Side chains at the interface of a nanobody and a Leptospira antitoxin

An arginine stands out on the target's largely helical binding site, a long, positively charged side chain on a surface rich in acidic and hydrophobic residues. The target is a ribbon-helix-helix domain protein from Leptospira, the antitoxin component of a toxin-antitoxin system, and the binder is a nanobody (VHH).

Target sequence: MNSNLKEIDAVTEQLKSVQLALDYFKEKQLKRESVSEAAVEFVEKASLVLDRAERSEITLSEDQRRKIKNNLLKIRASLVKNQE

Starting nanobody: QVQLQESGGGLVQPGGSLRLSCAASGFSFRHFVMNWVRQAPGEGREWVSSIDQDPDSTYYADSVKGRFTIARDNVKNTLYLLMDSLKSDDTAVYYCARGVIMGSSNVDDFMSWGQGTQVTVSS

Co-folded model of the target and the binder:
Amino acid sequence: MNSNLKEIDAVTEQLKSVQLALDYFKEKQLKRESVSEAAVEFVEKASLVLDRAERSEITLSEDQRRKIKNNLLKIRASLVKNQE
Amino acid sequence: QVQLQESGGGLVQPGGSLRLSCAASGFSFRHFVMNWVRQAPGEGREWVSSIDQDPDSTYYADSVKGRFTIARDNVKNTLYLLMDSLKSDDTAVYYCARGVIMGSSNVDDFMSWGQGTQVTVSS
């Protein structure tokens, strides 16, 4: 009976966790500190939410899905090291 | 919990071949950069190869280029290292390691490690 309310609450908590990890990564960047741990944490949390949505375990709006994917792409692009 | 388990090591003669495997669980494997690192007796850890989410984006240490091939199977959550033309200098414990930084040879950038598999190249 209350499964949709529990899903909404769980999605909200997962989205908060993703946003907190993103904010932590940005803080490390701003302070010019090592970002490796923060990046791993963000990718782990963001990818979990996207995988669950792909498996239809949660429902994300188009805007929510796009925001997470875009942040994932931006962080990955910022982490590429040119080894020539 | 993140788990990485290497296998496929062994004793091989110079010029021989081995295939290493790394079984991954507890995380979304397809979203991470995966790495092979080796450590010879009495030496530091040496980065060997990396592969990103796109299997065509691969990187190799100069010492193994043309002899080793990294691959991944995102359905089986498994990382591979195909080693050909093995030399005594390739003797080491080989580790798989999880990261997010593309093309990094700095092992301090890798955040989760397997237990390792021994490769011994001896005549």
């Amino acid at each position: 009976m209350n499964s949709n309310l529990k899903e909404i609450d769980a999605v909200t908590e997962q989205l908060k966790s993703v946003q907190l990890a993103l904010d932590y990564f940005k803080e490390k960047q701003l302070k010019r500190e090592s970002v490796s741990e923060a990046a791993v944490e963000f990718v782990e949390k963001a990818s979990l939410v996207l995988d669950r949505a792909e498996r239809s375990e949660i429902t994300l709006s188009e805007d929510q899905r796009r925001k997470i994917k875009n942040n994932l792409l931006k962080i990955r692009a910022s982490l590429v090291k040119n080894q020539e | 919990q993140v788990q990485l388990q290497e296998s496929g090591g062994g004793l091989v003669q110079p010029g021989g071949s081995l295939r290493l495997s790394c079984a991954a669980s507890g995380f979304s494997f397809r979203h991470f950069v995966m790495n092979w690192v080796r450590q010879a007796p009495g030496e530091g850890r040496e980065w060997v190869s990396s592969i990103d989410q796109d299997p065509d984006s691969t990187y190799y240490a100069d010492s193994v280029k043309g002899r080793f091939t990294i691959a991944r199977d995102n359905v089986k959550n498994t990382l591979y290292l195909l080693m050909d033309s093995l030399k005594s200098d390739d003797t080491a414990v080989y580790y798989c390691a999880r990261g997010v930084i593309m093309g990094s040879s700095n092992v301090d950038d890798f955040m989760s490690w397997g237990q390792g598999t021994q490769v011994t190249v001896s005549s």

Residues are numbered sequentially along each chain, without an antibody numbering scheme. All structures and outcomes here come from computer prediction, with no laboratory measurement behind them. Each trial makes substitutions in the baseline, the best nanobody so far, and they carry forward only if they improve on it.

What happens with H to W at position 31 and S to L at position 104? In CDR1, H31 rests against target S47 and hydrogen bonds to target R76. In CDR3, S104 grazes target K81.

Result: Predicted affinity decreases sharply, and no reliable complex emerges. Either larger side chain could be responsible.

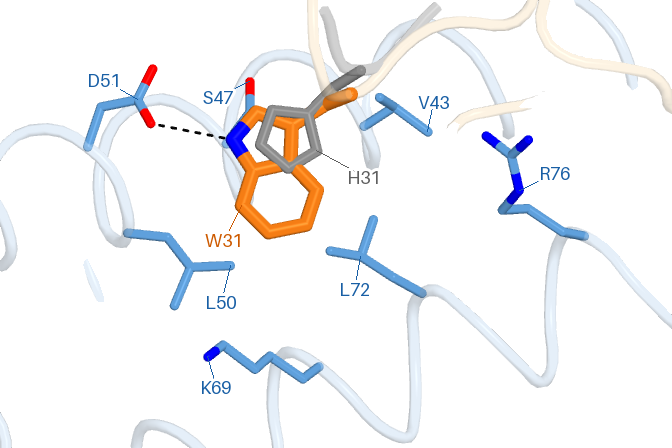
H to W at position 31 near target S47, D51 and R76, with the old side chain gray, the new one orange and target residues blue. These views use one predicted model apiece and draw its polar contacts as dashes; the description keeps to bonds found in a majority of the models.

How about R to N at position 30, I to R at position 101 and M to D at position 111? R30 forms salt bridges with target D51 and E54, I101 contacts target L79 and K81, and M111 lies against target S36, E37 and V40.

Result: The set is predicted to be severely damaging, leaving the nanobody's placement uncertain. Lost charge pairing and new charges at packing positions may both contribute.

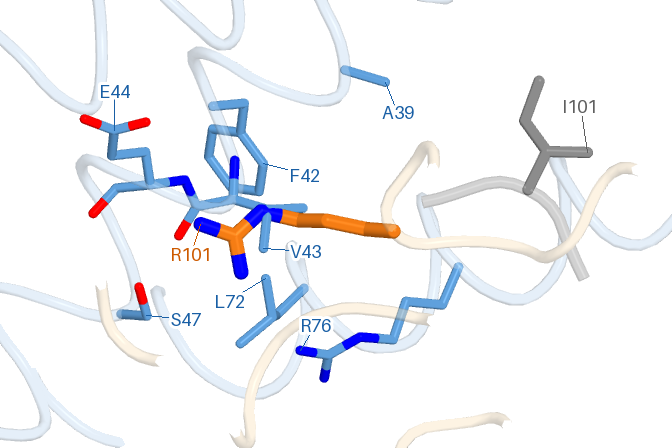
I to R at position 101, overlaid on the earlier design's pose, with target A39, F42 and V43.

R98 pairs with target E44, M102 touches target V80 and shares a backbone hydrogen bond with target K81, and S105 has no stable partner. What follows from R to Q at position 98, M to W at position 102 and S to R at position 105?

Result: These CDR3 substitutions are predicted to weaken binding greatly. There is no dependable structure to inspect, but neutral glutamine cannot keep the salt bridge.

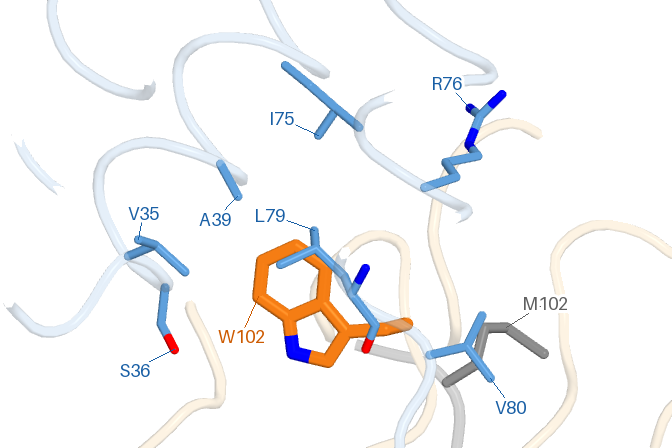
M to W at position 102, overlaid on the earlier design's pose, with target R76, L79 and V80.

What does S to Q at position 104 do alone, given that the serine only brushes target K81?

Result: Predicted affinity decreases steeply, and the docking becomes uncertain. So faint a contact does not explain the loss; perhaps the loop's shape depends on serine here.

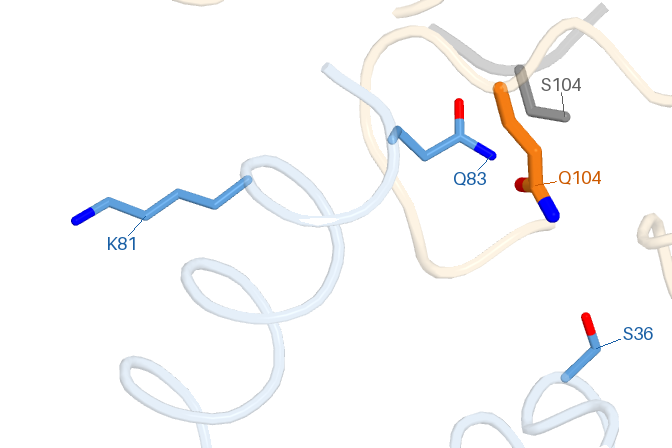
S to Q at position 104, with target S36, K81 and Q83.

Where does H to E at position 31 lead, with an acid replacing the ring that meets target S47 and R76?

Result: This single substitution is predicted to be highly damaging and yields no trustworthy complex. Although glutamate might attract target R76, it probably fits less well than histidine and may be repelled by target D51.

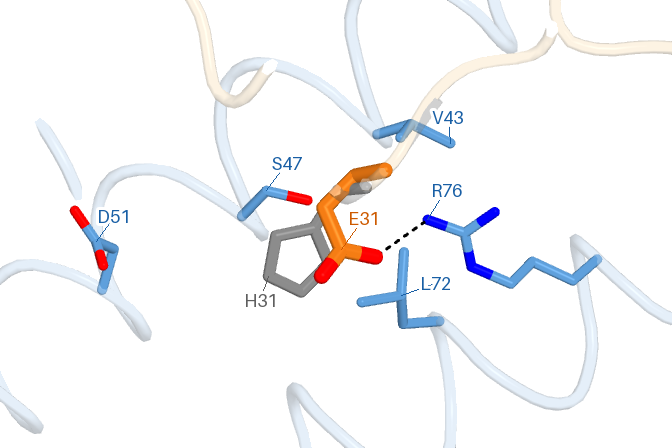
H to E at position 31, with target S47, D51 and R76.

S28 hydrogen bonds to target D51, while G103 skims target K81 and Q83. What comes of S to D at position 28 with G to S at position 103?

Result: The pair is predicted to weaken binding severely, with no clear docking. Aspartate may repel target D51, and losing glycine may restrict the bend of CDR3.

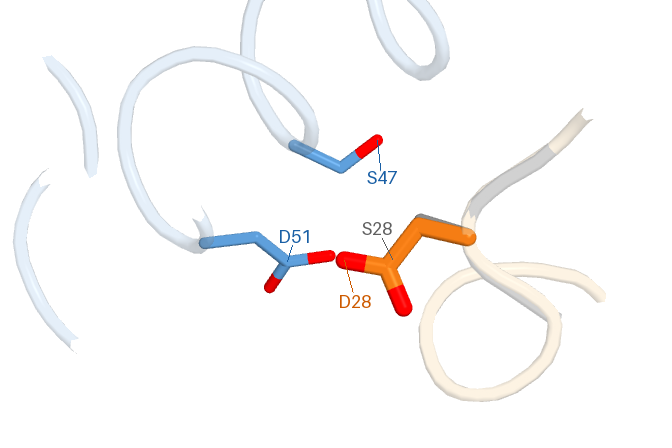
S to D at position 28, overlaid on the earlier design's pose, with target S47 and D51.

How does the nanobody fare with Q to D at position 53 and M to D at position 111? Q53, in CDR2, leans on target R76, and M111 covers target S36, E37 and V40.

Result: Predicted affinity decreases. D53 adds a salt bridge to target R76, but D111 keeps only target V40, and binder D109 loses its hydrogen bond to target S36. An acid near target E37 plausibly costs more than the new bridge returns.

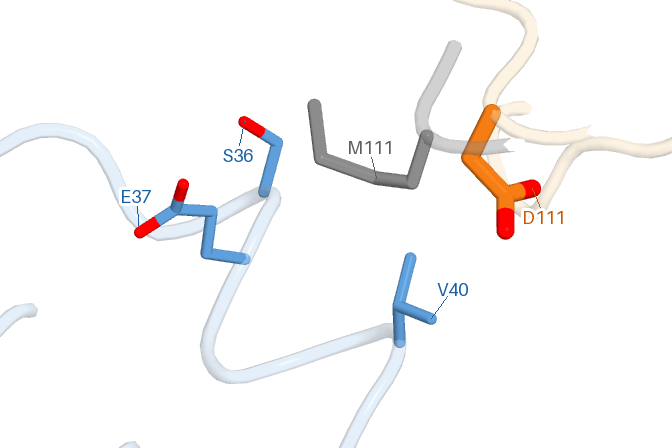
M to D at position 111, with target S36, E37 and V40.

What about H to F at position 31, F to L at position 32 and R to G at position 98? H31 meets target S47 and R76, F32 sits against target V43 and E44, and R98 pairs with that same glutamate.

Result: The combination is predicted to be very damaging, and no convincing complex forms. It removes a polar ring, an aromatic contact and a charge together, so the blame cannot be apportioned.

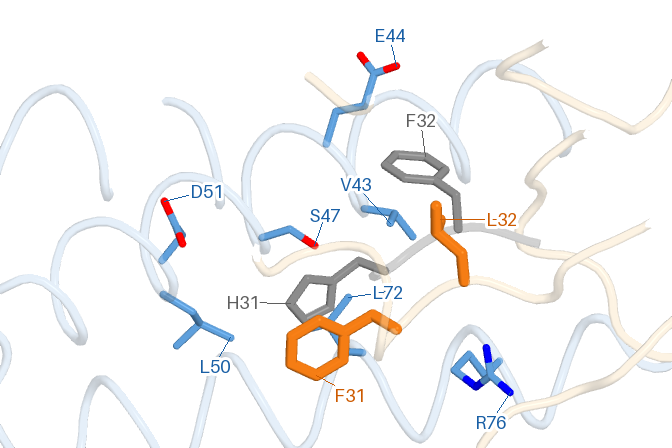
H to F at position 31 and F to L at position 32, with target V43, E44, S47 and R76.

What should we expect from S to G at position 28, P to G at position 55 and S to T at position 105? Of the old residues, only S28 has a consistent contact, its hydrogen bond to target D51.

Result: The trio is predicted to strengthen binding and becomes the baseline. G28 hardly reaches target D51, which now hydrogen bonds to binder H31. Replacing proline might let CDR2 settle better, though this trial does not separate the three effects.

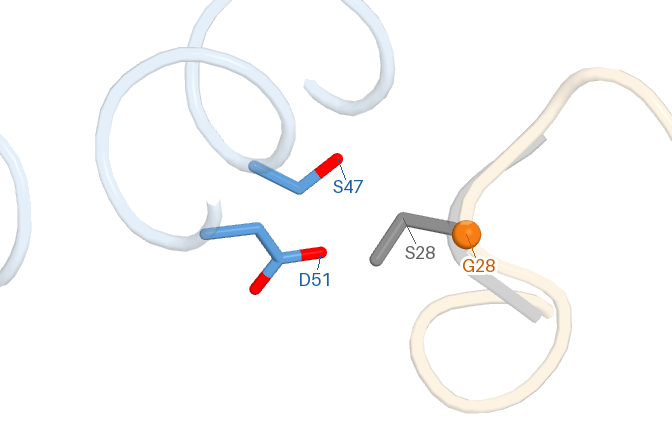
S to G at position 28, with target S47 and D51.

R30 bridges to target D51 and E54, F32 contacts target V43 and E44, and Q53 now just grazes target R76. What is the effect of R to K at position 30, F to M at position 32 and Q to G at position 53?

Result: Predicted affinity decreases greatly, with no reliable placement. Lysine preserves the charge, so the loss may lie in arginine's reach, the aromatic ring or a looser CDR2.

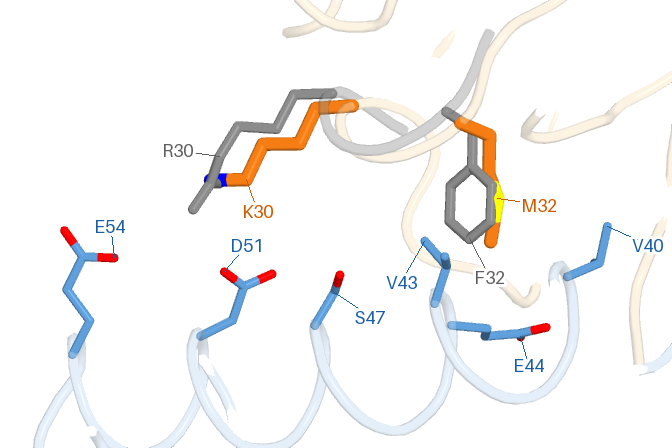
F to M at position 32 and R to K at position 30, with target V43, E44, D51 and E54.

How do F to N at position 32, S to G at position 104 and D to L at position 109 play out? F32 lies on target V43 and E44, S104 now brushes target Q83, and D109 both touches and hydrogen bonds to target S36.

Result: They are predicted to weaken binding drastically, leaving the complex unresolved. Asparagine offers little hydrophobic surface and leucine's side chain cannot hydrogen bond, either of which could matter.

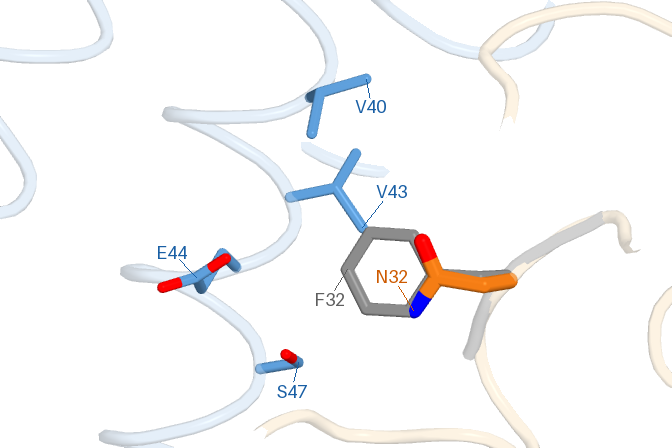
F to N at position 32, overlaid on the earlier design's pose, with target V40, V43 and E44.

G99 has no regular contact, M102 lightly touches target Q83, and M111 spans target S36, E37 and V40. What happens with G to M at position 99, M to S at position 102 and M to Y at position 111?

Result: This trial is predicted to be severely damaging, and the docking is unclear. Added bulk at positions 99 and 111 may distort CDR3.

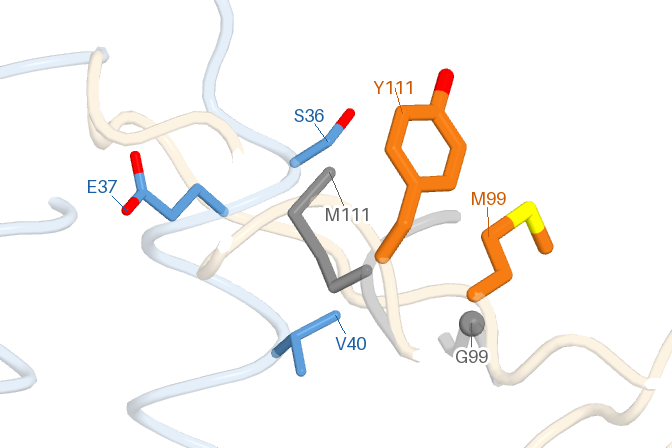
M to Y at position 111 and G to M at position 99, with target S36, E37 and V40.

What about H to F at position 31, D to G at position 108 and D to S at position 109? H31 currently engages target S47, D51 and R76, D108 has no lasting contact, and D109 bonds to target S36.

Result: Again predicted affinity decreases sharply, without a dependable structure. Phenylalanine lacks histidine's hydrogen bonding nitrogens, although the two lost acids could matter as much.

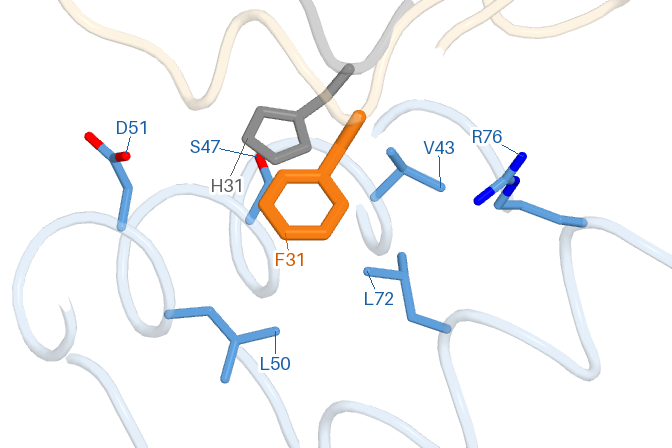
H to F at position 31, with target S47, D51 and R76.

Where do F to M at position 32 and S to R at position 104 take the design? The phenylalanine presses on target V43 and E44, and the serine skims target Q83.

Result: The pair is predicted to weaken binding greatly, and no clear complex emerges. Flexible methionine may replace a flat ring poorly, but position 104 has already proved sensitive alone.

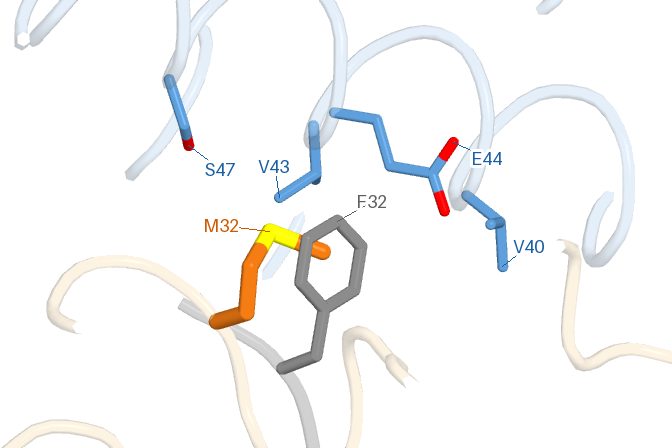
F to M at position 32, with target V40, V43 and E44.

Q53 makes glancing contact with target R76, and R98 forms a salt bridge with target E44. What follows from Q to V at position 53 and R to H at position 98?

Result: Together they are predicted to be highly damaging, with the placement in doubt. Histidine, shorter and mostly neutral, probably cannot sustain the bridge.

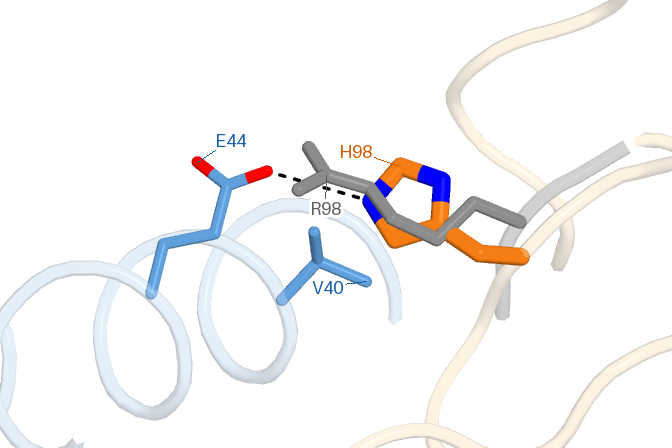
R to H at position 98, with target V40 and E44.

How does the interface respond to R to F at position 30 and D to F at position 109? R30 pairs with target D51 and E54, and D109 bonds to target S36.

Result: Predicted affinity decreases steeply, and no credible docking remains. Nonpolar rings likely leave those polar partners unsatisfied.

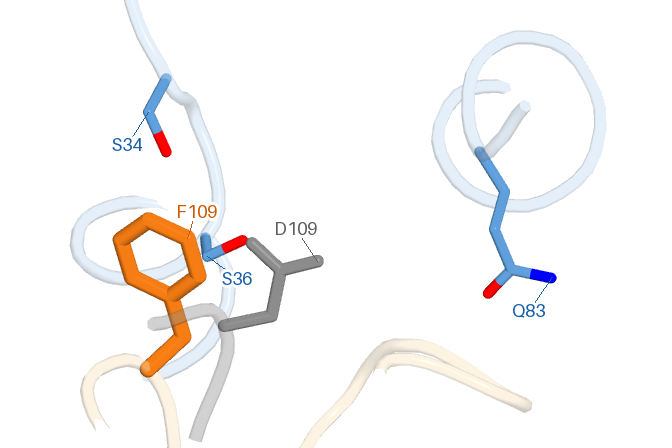
D to F at position 109, with target S34, S36 and Q83.

What does G to S at position 28 do, returning the starting residue where glycine scarcely meets target D51?

Result: It is predicted to be advantageous and joins the baseline. S28 regains its hydrogen bond to target D51, while binder H31 loses its bonds to target D51 and R76. That arginine now forms a salt bridge with binder D52, and packs against and hydrogen bonds to binder Q53. Serine's hydroxyl appears useful, suggesting that the earlier gain comes from position 55, position 105 or both.

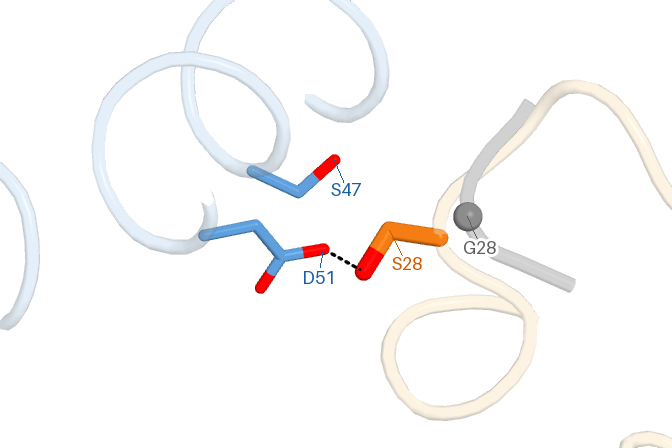
G to S at position 28, with target S47 and D51.

D52 now pairs with target R76, and T105 brushes target Q83. What comes of D to N at position 52 with T to H at position 105?

Result: Predicted affinity increases, and both substitutions carry forward. N52 only grazes target R76, H105 stays in light contact with target Q83, and binder Y59 gains a hydrogen bond to the backbone of target K81. A shift in CDR2 may repay the lost bridge, but neither substitution is tested alone.

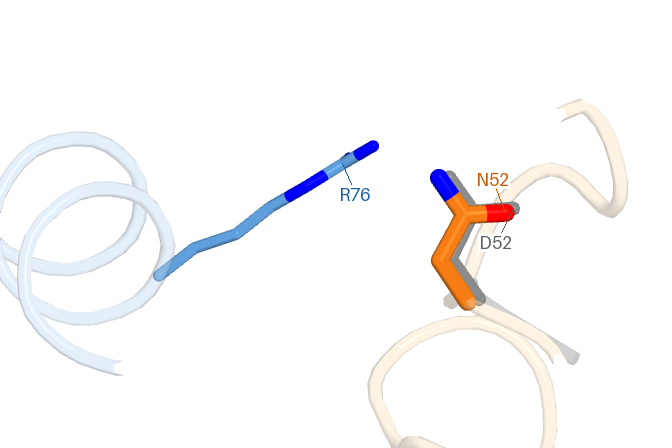
D to N at position 52, with target R76.

What happens with F to Y at position 32 and D to E at position 56? F32 rests on target V43 and E44, while D56 has no stable partner.

Result: The pair is predicted to weaken binding greatly. Y32 keeps target V43 and hydrogen bonds to the backbone of target E44, but no longer packs against that residue, and binder D109 loses its packing on target S36. The added hydroxyl may nudge the ring out of place, though E56 cannot be excluded.

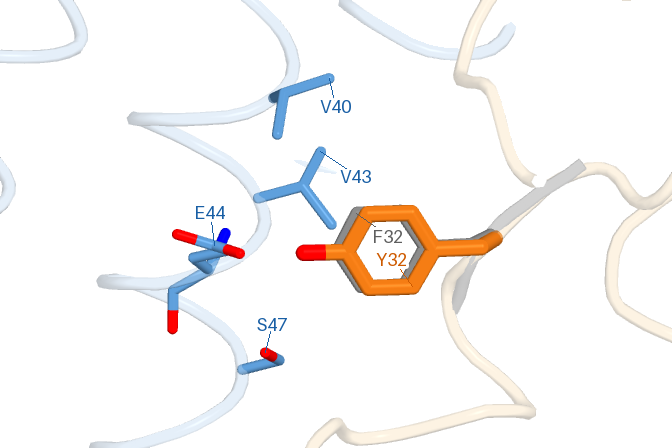
F to Y at position 32, with target V43, E44 and S47.

The best design overall carries D to N at position 52, P to G at position 55 and S to H at position 105. Its predicted affinity is far above that of the start, and its interface is modelled with confidence.

Final nanobody: QVQLQESGGGLVQPGGSLRLSCAASGFSFRHFVMNWVRQAPGEGREWVSSINQDGDSTYYADSVKGRFTIARDNVKNTLYLLMDSLKSDDTAVYYCARGVIMGSHNVDDFMSWGQGTQVTVSS

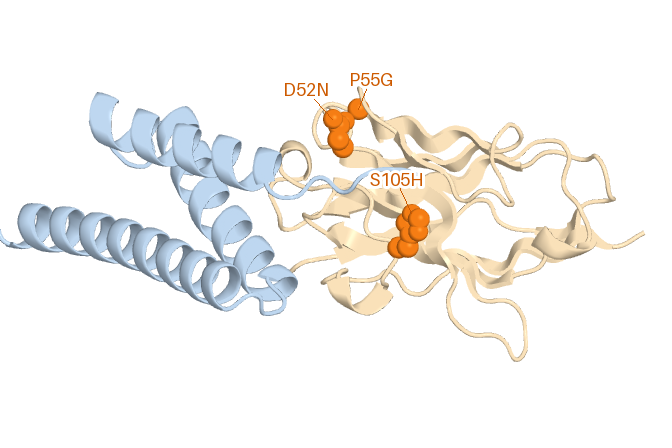
The final complex, with the target pale blue, the binder pale orange and side chains that differ from the start as orange spheres.

What, then, does this target want? Along its acidic stretch, the predictions favor binder arginines at positions 30 and 98, facing target D51, E54 and E44, with serine at 28 and histidine at 31. Over target A39, V40, V43, L79 and V80 they favor hydrophobic side chains, supplied by binder F32, V100, I101, M102 and M111. Polar contacts complete the interface: binder Q53 and D54 hold target R76, binder D109 bonds to target S36, and binder Y59 and Y60 reach target K81 and Q83.

The predictions argue against glutamate at binder position 31 and glutamine at 104, each tested alone. Less directly, since these substitutions come in groups, they disfavor replacing F32, D109 or either arginine, and placing acids at positions 28 or 111, beside the target's own negative charges.